A binder for the carrier domain-containing protein from Dyadobacter faces a site of mixed chemistry. Helices present aliphatic and aromatic side chains, while the adjoining loops mingle hydrophobic groups with carboxylates and exposed backbone. The problem is to cover the nonpolar surface while finding partners for the polar groups that lose their water along with it.

The target sequence is: MTQEELLRLAAFLEQTAETNEDTEFDSSQDYLVEELIRLVKEKGKTSIVEDFETPYVHPMITVQKWVEELKLLVAQTLGEQTAS

The starting design, a minibinder of 94 residues, is: SSKWSNYRILILLQMDVLVEEAKEGAESLEELKRYVKNIMRLYLYLQGISPEEAREAVEEIVDSMSEEELREYLDEMEKEVEEMIREVEEERRR

All structures and binding outcomes here are computational predictions, not measured results. At the outset, the binder's first helix lies against target residues including F12, L36, V63 and W66. Its second and third helices meet the target's stretch from V49 to T62, and its fourth reaches D30. Each step makes one or more swaps in the binder and is compared with the incumbent, the best design so far.

Step 1 makes the swaps R41Y and R92M, and our model estimates that together they boost binding. Binder R41 packs against target F52 and hydrogen-bonds to T62 and the V57 backbone; tyrosine instead rests on Y56 and P59. At binder position 92, methionine stays against target F25 and D30 but gives up V33 and the hydrogen bonds to the Q29 and D30 backbone. This step alone cannot divide the credit. Both swaps enter the new incumbent.

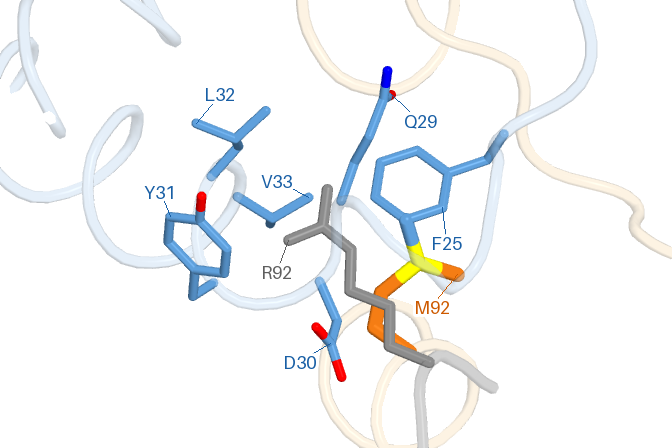
R92M beside target F25, D30 and V33, with the old side chain gray, the new one orange and target residues blue. Here and below, any dashes link polar atoms that lie close in one sampled model; the discussion ignores those that don't recur across predictions.

Step 2 evaluates Y7R, N38Q and S50K, and the predicted call is unfavorable. Binder R7 forms a salt bridge with target D22 but lacks the tyrosine's packing against N20, E21 and V63. The longer amide at binder position 38 moves its hydrogen bonding from the backbone of target F52 to that of Y56 and V57. Binder position 50 makes no lasting contact either way. Lost packing may outweigh the salt bridge, and the incumbent stays.

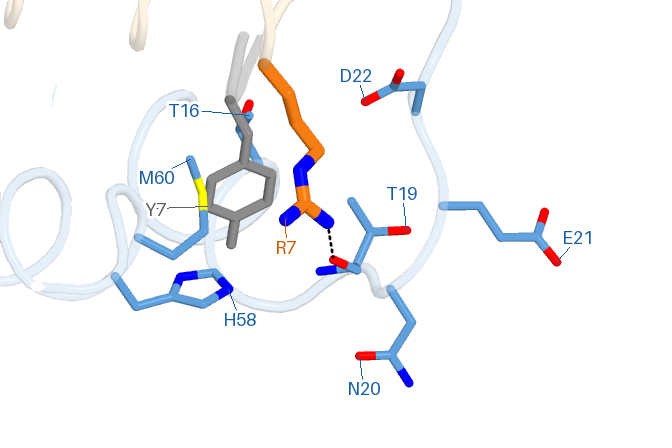
Y7R among target T16, T19, D22 and M60.

Step 3 is M92R alone: a worse binder, by prediction. The arginine lies against target F25 and V33, where methionine touches F25 and D30. Elsewhere, binder E21 replaces binder E20 in a salt bridge with target K45. These exchanges offer no clear explanation, but methionine is preferred in this background and remains.

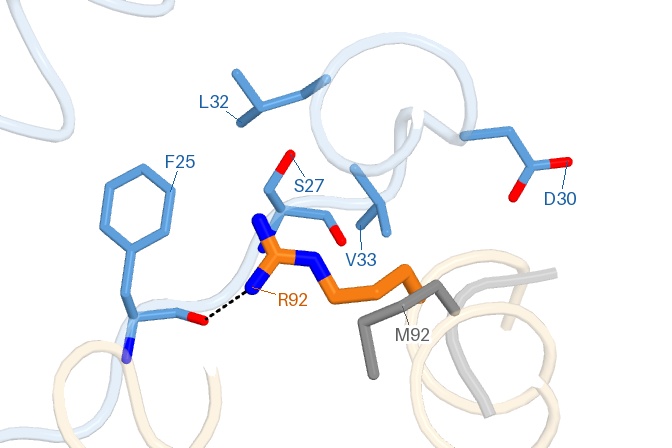
M92R near target F25, D30 and V33.

In step 4, the computed effect of S5T, N6K and M92R on binding is favorable. Binder S5 hydrogen-bonds to the backbone of target E21, whereas T5 bonds to D22 and packs against D22 and T23. Binder K6 keeps the asparagine's contact with target F12, leaves T16, and lies along T23, E24 and F25, hydrogen-bonding to T23. Binder R92 now forms a salt bridge with target D30. Since M92R alone is unfavorable, the gain traces to adding S5T and N6K, probably through a closer fit to this loop. All three swaps are carried forward.

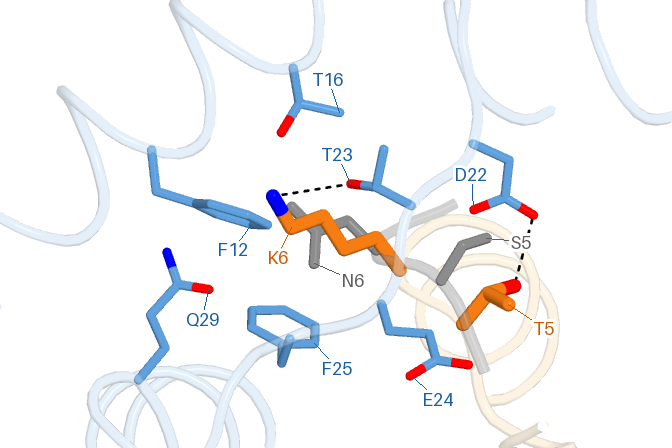
N6K and S5T beside target F12, D22, T23, E24 and F25.

Introduced in step 5, K6E and Q14Y are a predicted setback for binding. Binder E6 retains target F12 and F25 but loses T23 and E24, and binder T5 lets go of target D22. A carboxylate is plausibly unwelcome beside so acidic a loop. Binder Y14 adds target I48 and T62 to the glutamine's contact with W66, but its own effect cannot be separated. Neither swap is kept.

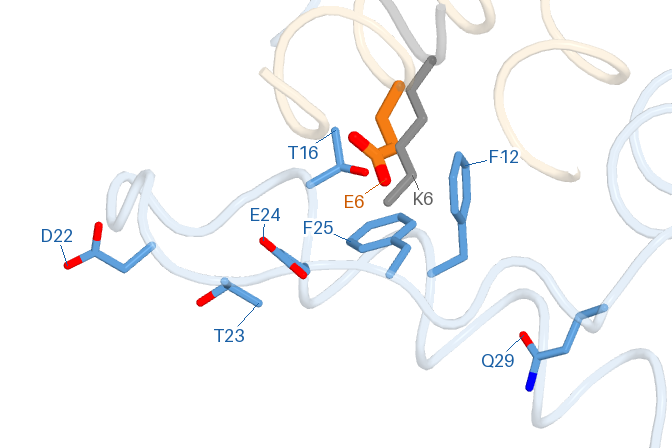
K6E with target F12, D22, T23, E24 and F25.

For step 6, our model estimates that Y41R boosts binding. Both residues hydrogen-bond to the backbone of target V57, but arginine trades the ring's packing on Y56 and P59 for packing on F52 and a hydrogen bond to T62. Its long nonpolar stem and hydrogen-donating tip seem well matched to that combination. The reversal joins the incumbent, showing that a swap accepted in company, as R41Y is in step 1, deserves a test of its own.

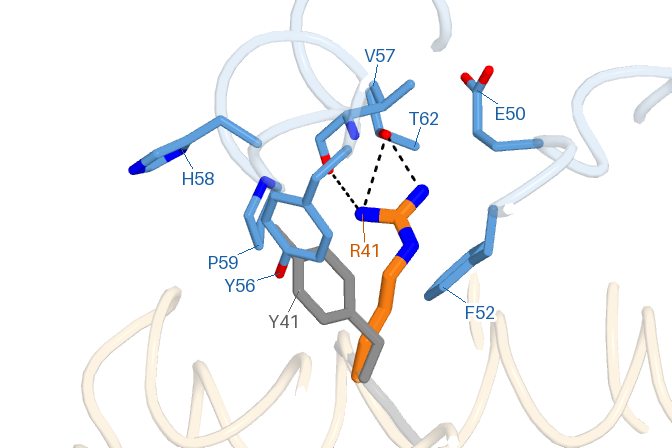
Y41R among target F52, Y56, V57, P59 and T62.

Step 7 evaluates D16Q and R55M, and the computed call is unfavorable. Binder D16 forms a salt bridge with target K41, while the neutral glutamine only grazes V40. Binder M55 keeps the arginine's contact with target Y56 and adds F52. The lost charge pair is a plausible cost, though neither swap is isolated. The incumbent stands.

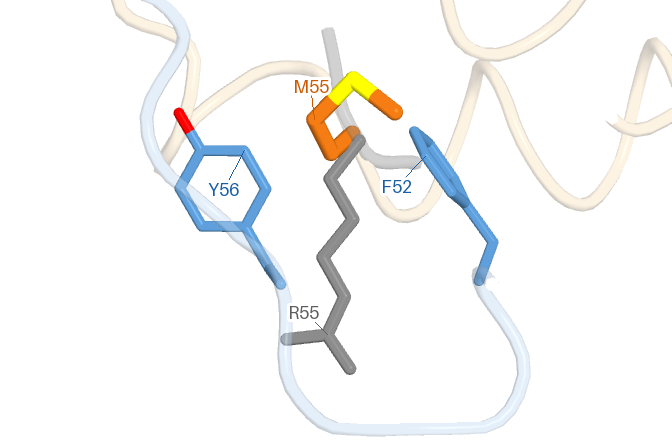
R55M beside target F52 and Y56.

Step 8 combines S2P, Q14L and R41K: a far worse binder, as modelled. In the incumbent, binder S2 makes a backbone hydrogen bond to target E24, binder Q14 rests on target W66, and binder R41 links target F52, V57 and T62. The variant cannot be placed reliably, so its contacts are unknown. Proline lacks a backbone NH and lysine lacks arginine's broad hydrogen-bonding tip, but either explanation is conjecture. All three swaps are discarded.

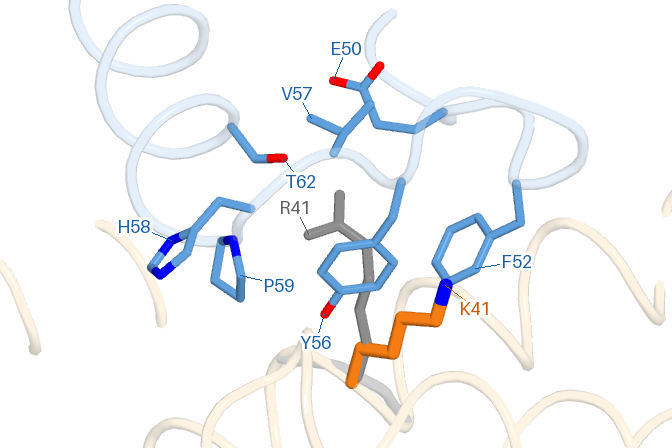
R41K, overlaid on the incumbent's pose, with target F52, V57 and T62.

In step 9, the predicted effect of N38S is strongly detrimental. Binder N38 packs against target V49 and E50 and hydrogen-bonds to the E50 backbone. With serine, the model settles on no convincing arrangement of the complex. The shorter side chain probably cannot reach this loop, and asparagine stays.

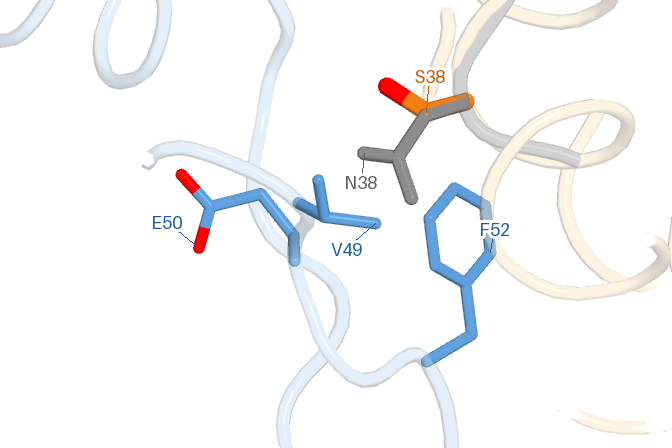
N38S, superimposed on the incumbent's pose, near target V49, E50 and F52.

Introduced in step 10, Y7R and P51V are expected to be a major setback. Binder R7 hydrogen-bonds to target Q64 and the T16 and T19 backbone, but loses the ring's packing on T16, E21 and V63. Binder V51 touches target H58 without the proline's contact to P59, and the whole binder shifts. As in step 2, new polar contacts may be poor compensation for an aromatic ring, although Y7R again has company. The pair is dropped.

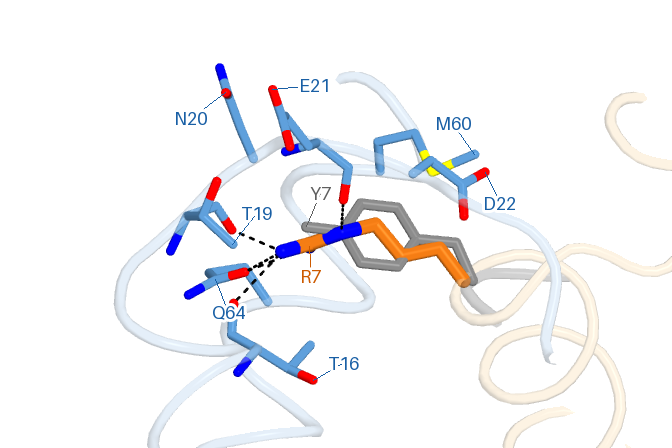
Y7R beside target T16, T19, D22, M60 and Q64.

For step 11, our model estimates that Y45L greatly diminishes binding. Binder Y45 covers target P59 and M60, while leucine reaches only P59. One helical turn away, binder R41 also loses its hydrogen bonds to target V57 and T62. The ring therefore appears both to cover nonpolar surface and to help seat the second helix. Tyrosine is retained.

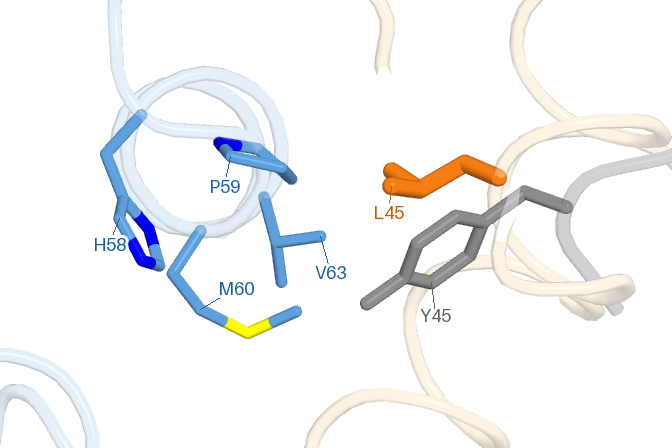
Y45L near target H58, P59, M60 and V63.

Step 12 evaluates D16R and Y45V, and the modelled call is unfavorable. Binder R16 still touches target K41, but a like charge now replaces the aspartate's salt bridge. Binder V45, like leucine, keeps target P59 and loses M60. Either change could contribute, and the contacts do not explain why the pair costs less than Y45L alone. The incumbent is unchanged.

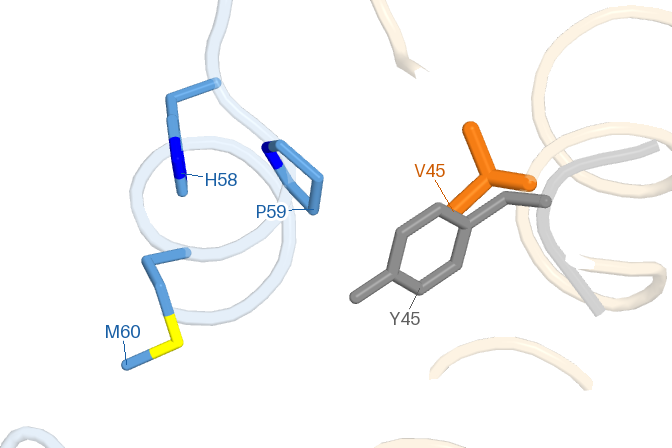
Y45V beside target H58, P59 and M60.

Step 13 is R41E: a much worse binder, by prediction. Glutamate merely brushes target Y56 and V57, losing the arginine's F52 packing and its bonds to V57 and T62. A carboxylate cannot donate a hydrogen bond to a backbone carbonyl, as both arginine and tyrosine can, which may account for the size of the loss. Arginine stays.

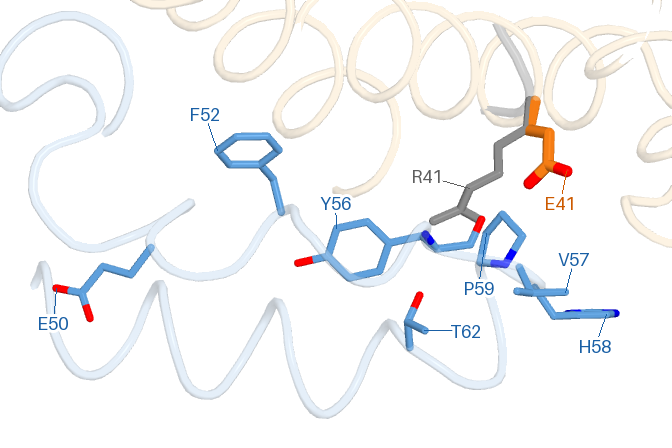
R41E among target F52, Y56, V57 and T62.

In step 14, the computed effect of L13I is sharply detrimental. Binder L13 fits against target L36, I37 and V40. Isoleucine misses V40, and nearby binder V17 loses target G44 and T46. The isomers are equal in size and similarly hydrophobic, so shape is the likely cause: branching next to the backbone may alter how the helix lies. Leucine is kept.

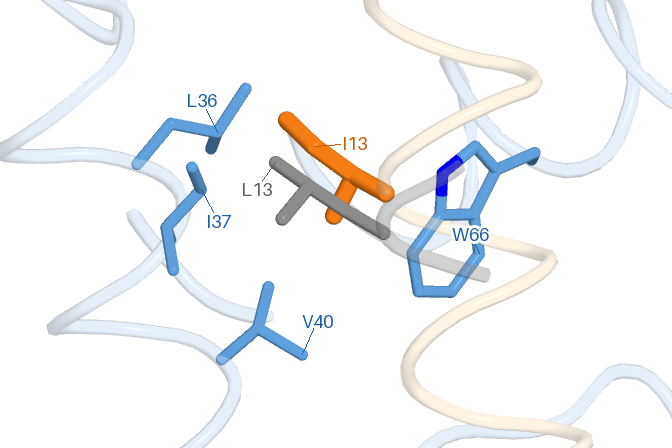
L13I with target L36, I37, V40 and W66.

Introduced in step 15, Y7F and R55M are a predicted setback. Binder F7 preserves the tyrosine's contacts and adds target N20, and binder M55 rests on target Y56 as arginine does. Farther off, binder V17 and L18 lose target T46, and binder K37 loses target F52. The local contacts leave the result unexplained. R55M also appears in step 7, but never alone, so blame remains open. Neither swap is adopted.

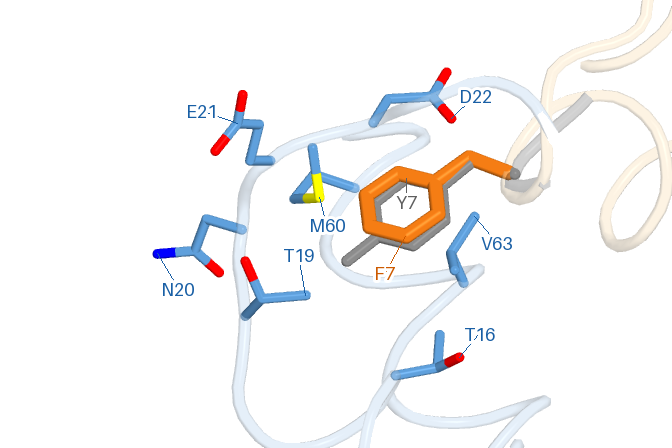
Y7F among target T16, N20, D22, M60 and V63.

For step 16, our model estimates that T5S, Q14D and R41P severely diminish binding. Binder S5 keeps the hydrogen bond to target D22 without the threonine's packing, and binder D14, like glutamine, touches target W66. Binder P41 has only a glancing contact with target V57, and the binder shifts position. Proline is the leading suspect, since it removes the arginine's interactions and tends to disrupt a helix, but the other swaps may contribute. The incumbent holds.

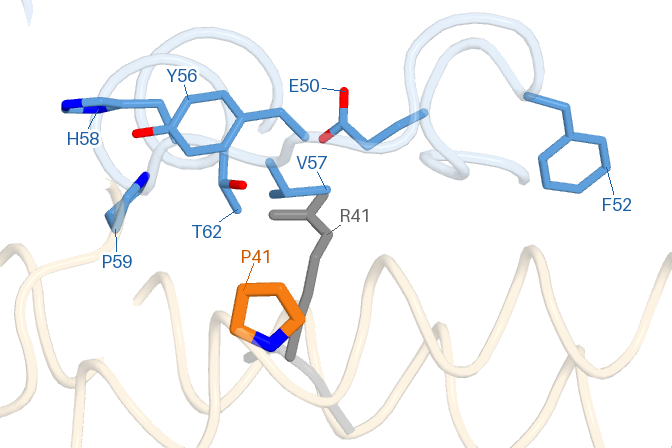
R41P near target F52, V57 and T62.

Step 17 evaluates Y45K, and the predicted call is strongly unfavorable. Where binder Y45 lies over target P59 and M60, the lysine variant yields no dependable placement. A flexible, charged chain is presumably a poor cover for this nonpolar patch, and the leucine and valine variants likewise suggest a need for a broad ring. The swap is rejected.

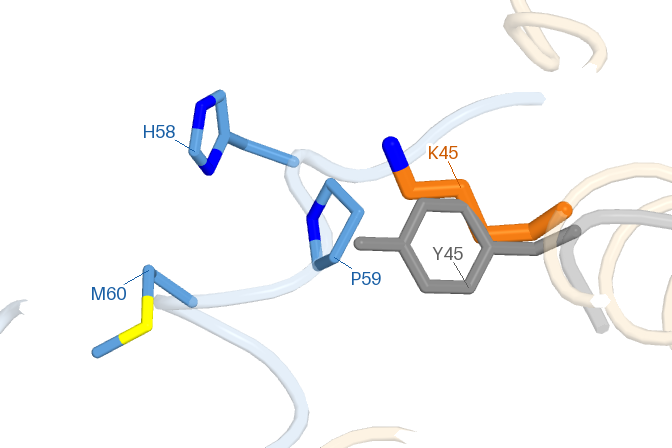
Y45K, laid onto the incumbent's pose, beside target H58, P59 and M60.

The best design overall is the incumbent from step 6: SSKWTKYRILILLQMDVLVEEAKEGAESLEELKRYVKNIMRLYLYLQGISPEEAREAVEEIVDSMSEEELREYLDEMEKEVEEMIREVEEERRR

It is predicted to bind far better than the start, with a confidently modelled interface. Because binder positions 41 and 92 both return to arginine, the whole gain belongs to S5T and N6K as a pair.

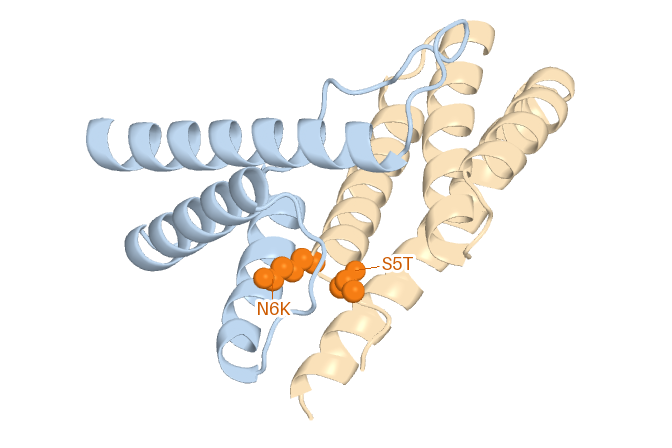
The final complex, with the target pale blue, the binder pale orange and the side chains changed by S5T and N6K as orange spheres.

Against this target, the predictions favor a binder that follows the acidic loop from D22 to F25 closely, with threonine and lysine at binder positions 5 and 6 supplying both packing and hydrogen bonds. Along the first helix they favor leucine at 13, against target L36, I37 and V40. Along the second they favor asparagine at 38 for the target's E50 backbone, arginine at 41 for its F52, V57 and T62, and tyrosine at 45 over its P59 and M60. Support for binder Y7, Q14 and R55, and for binder D16 opposite target K41, is less direct, since these change only in combination. Binder position 92 accepts arginine, although methionine is preferred in the one direct comparison and is untested alongside T5 and K6.

The predictions argue against isoleucine at binder position 13, a shortened side chain at 38, an acid at 41, and an aliphatic or positively charged replacement at 45. More tentatively, they disfavor an acid at 6, arginine at 7, loss of the negative charge at 16 and proline at 41. The favored design covers each nonpolar patch with a side chain of matching shape and places hydrogen-bond donors within reach of the target's loop backbone.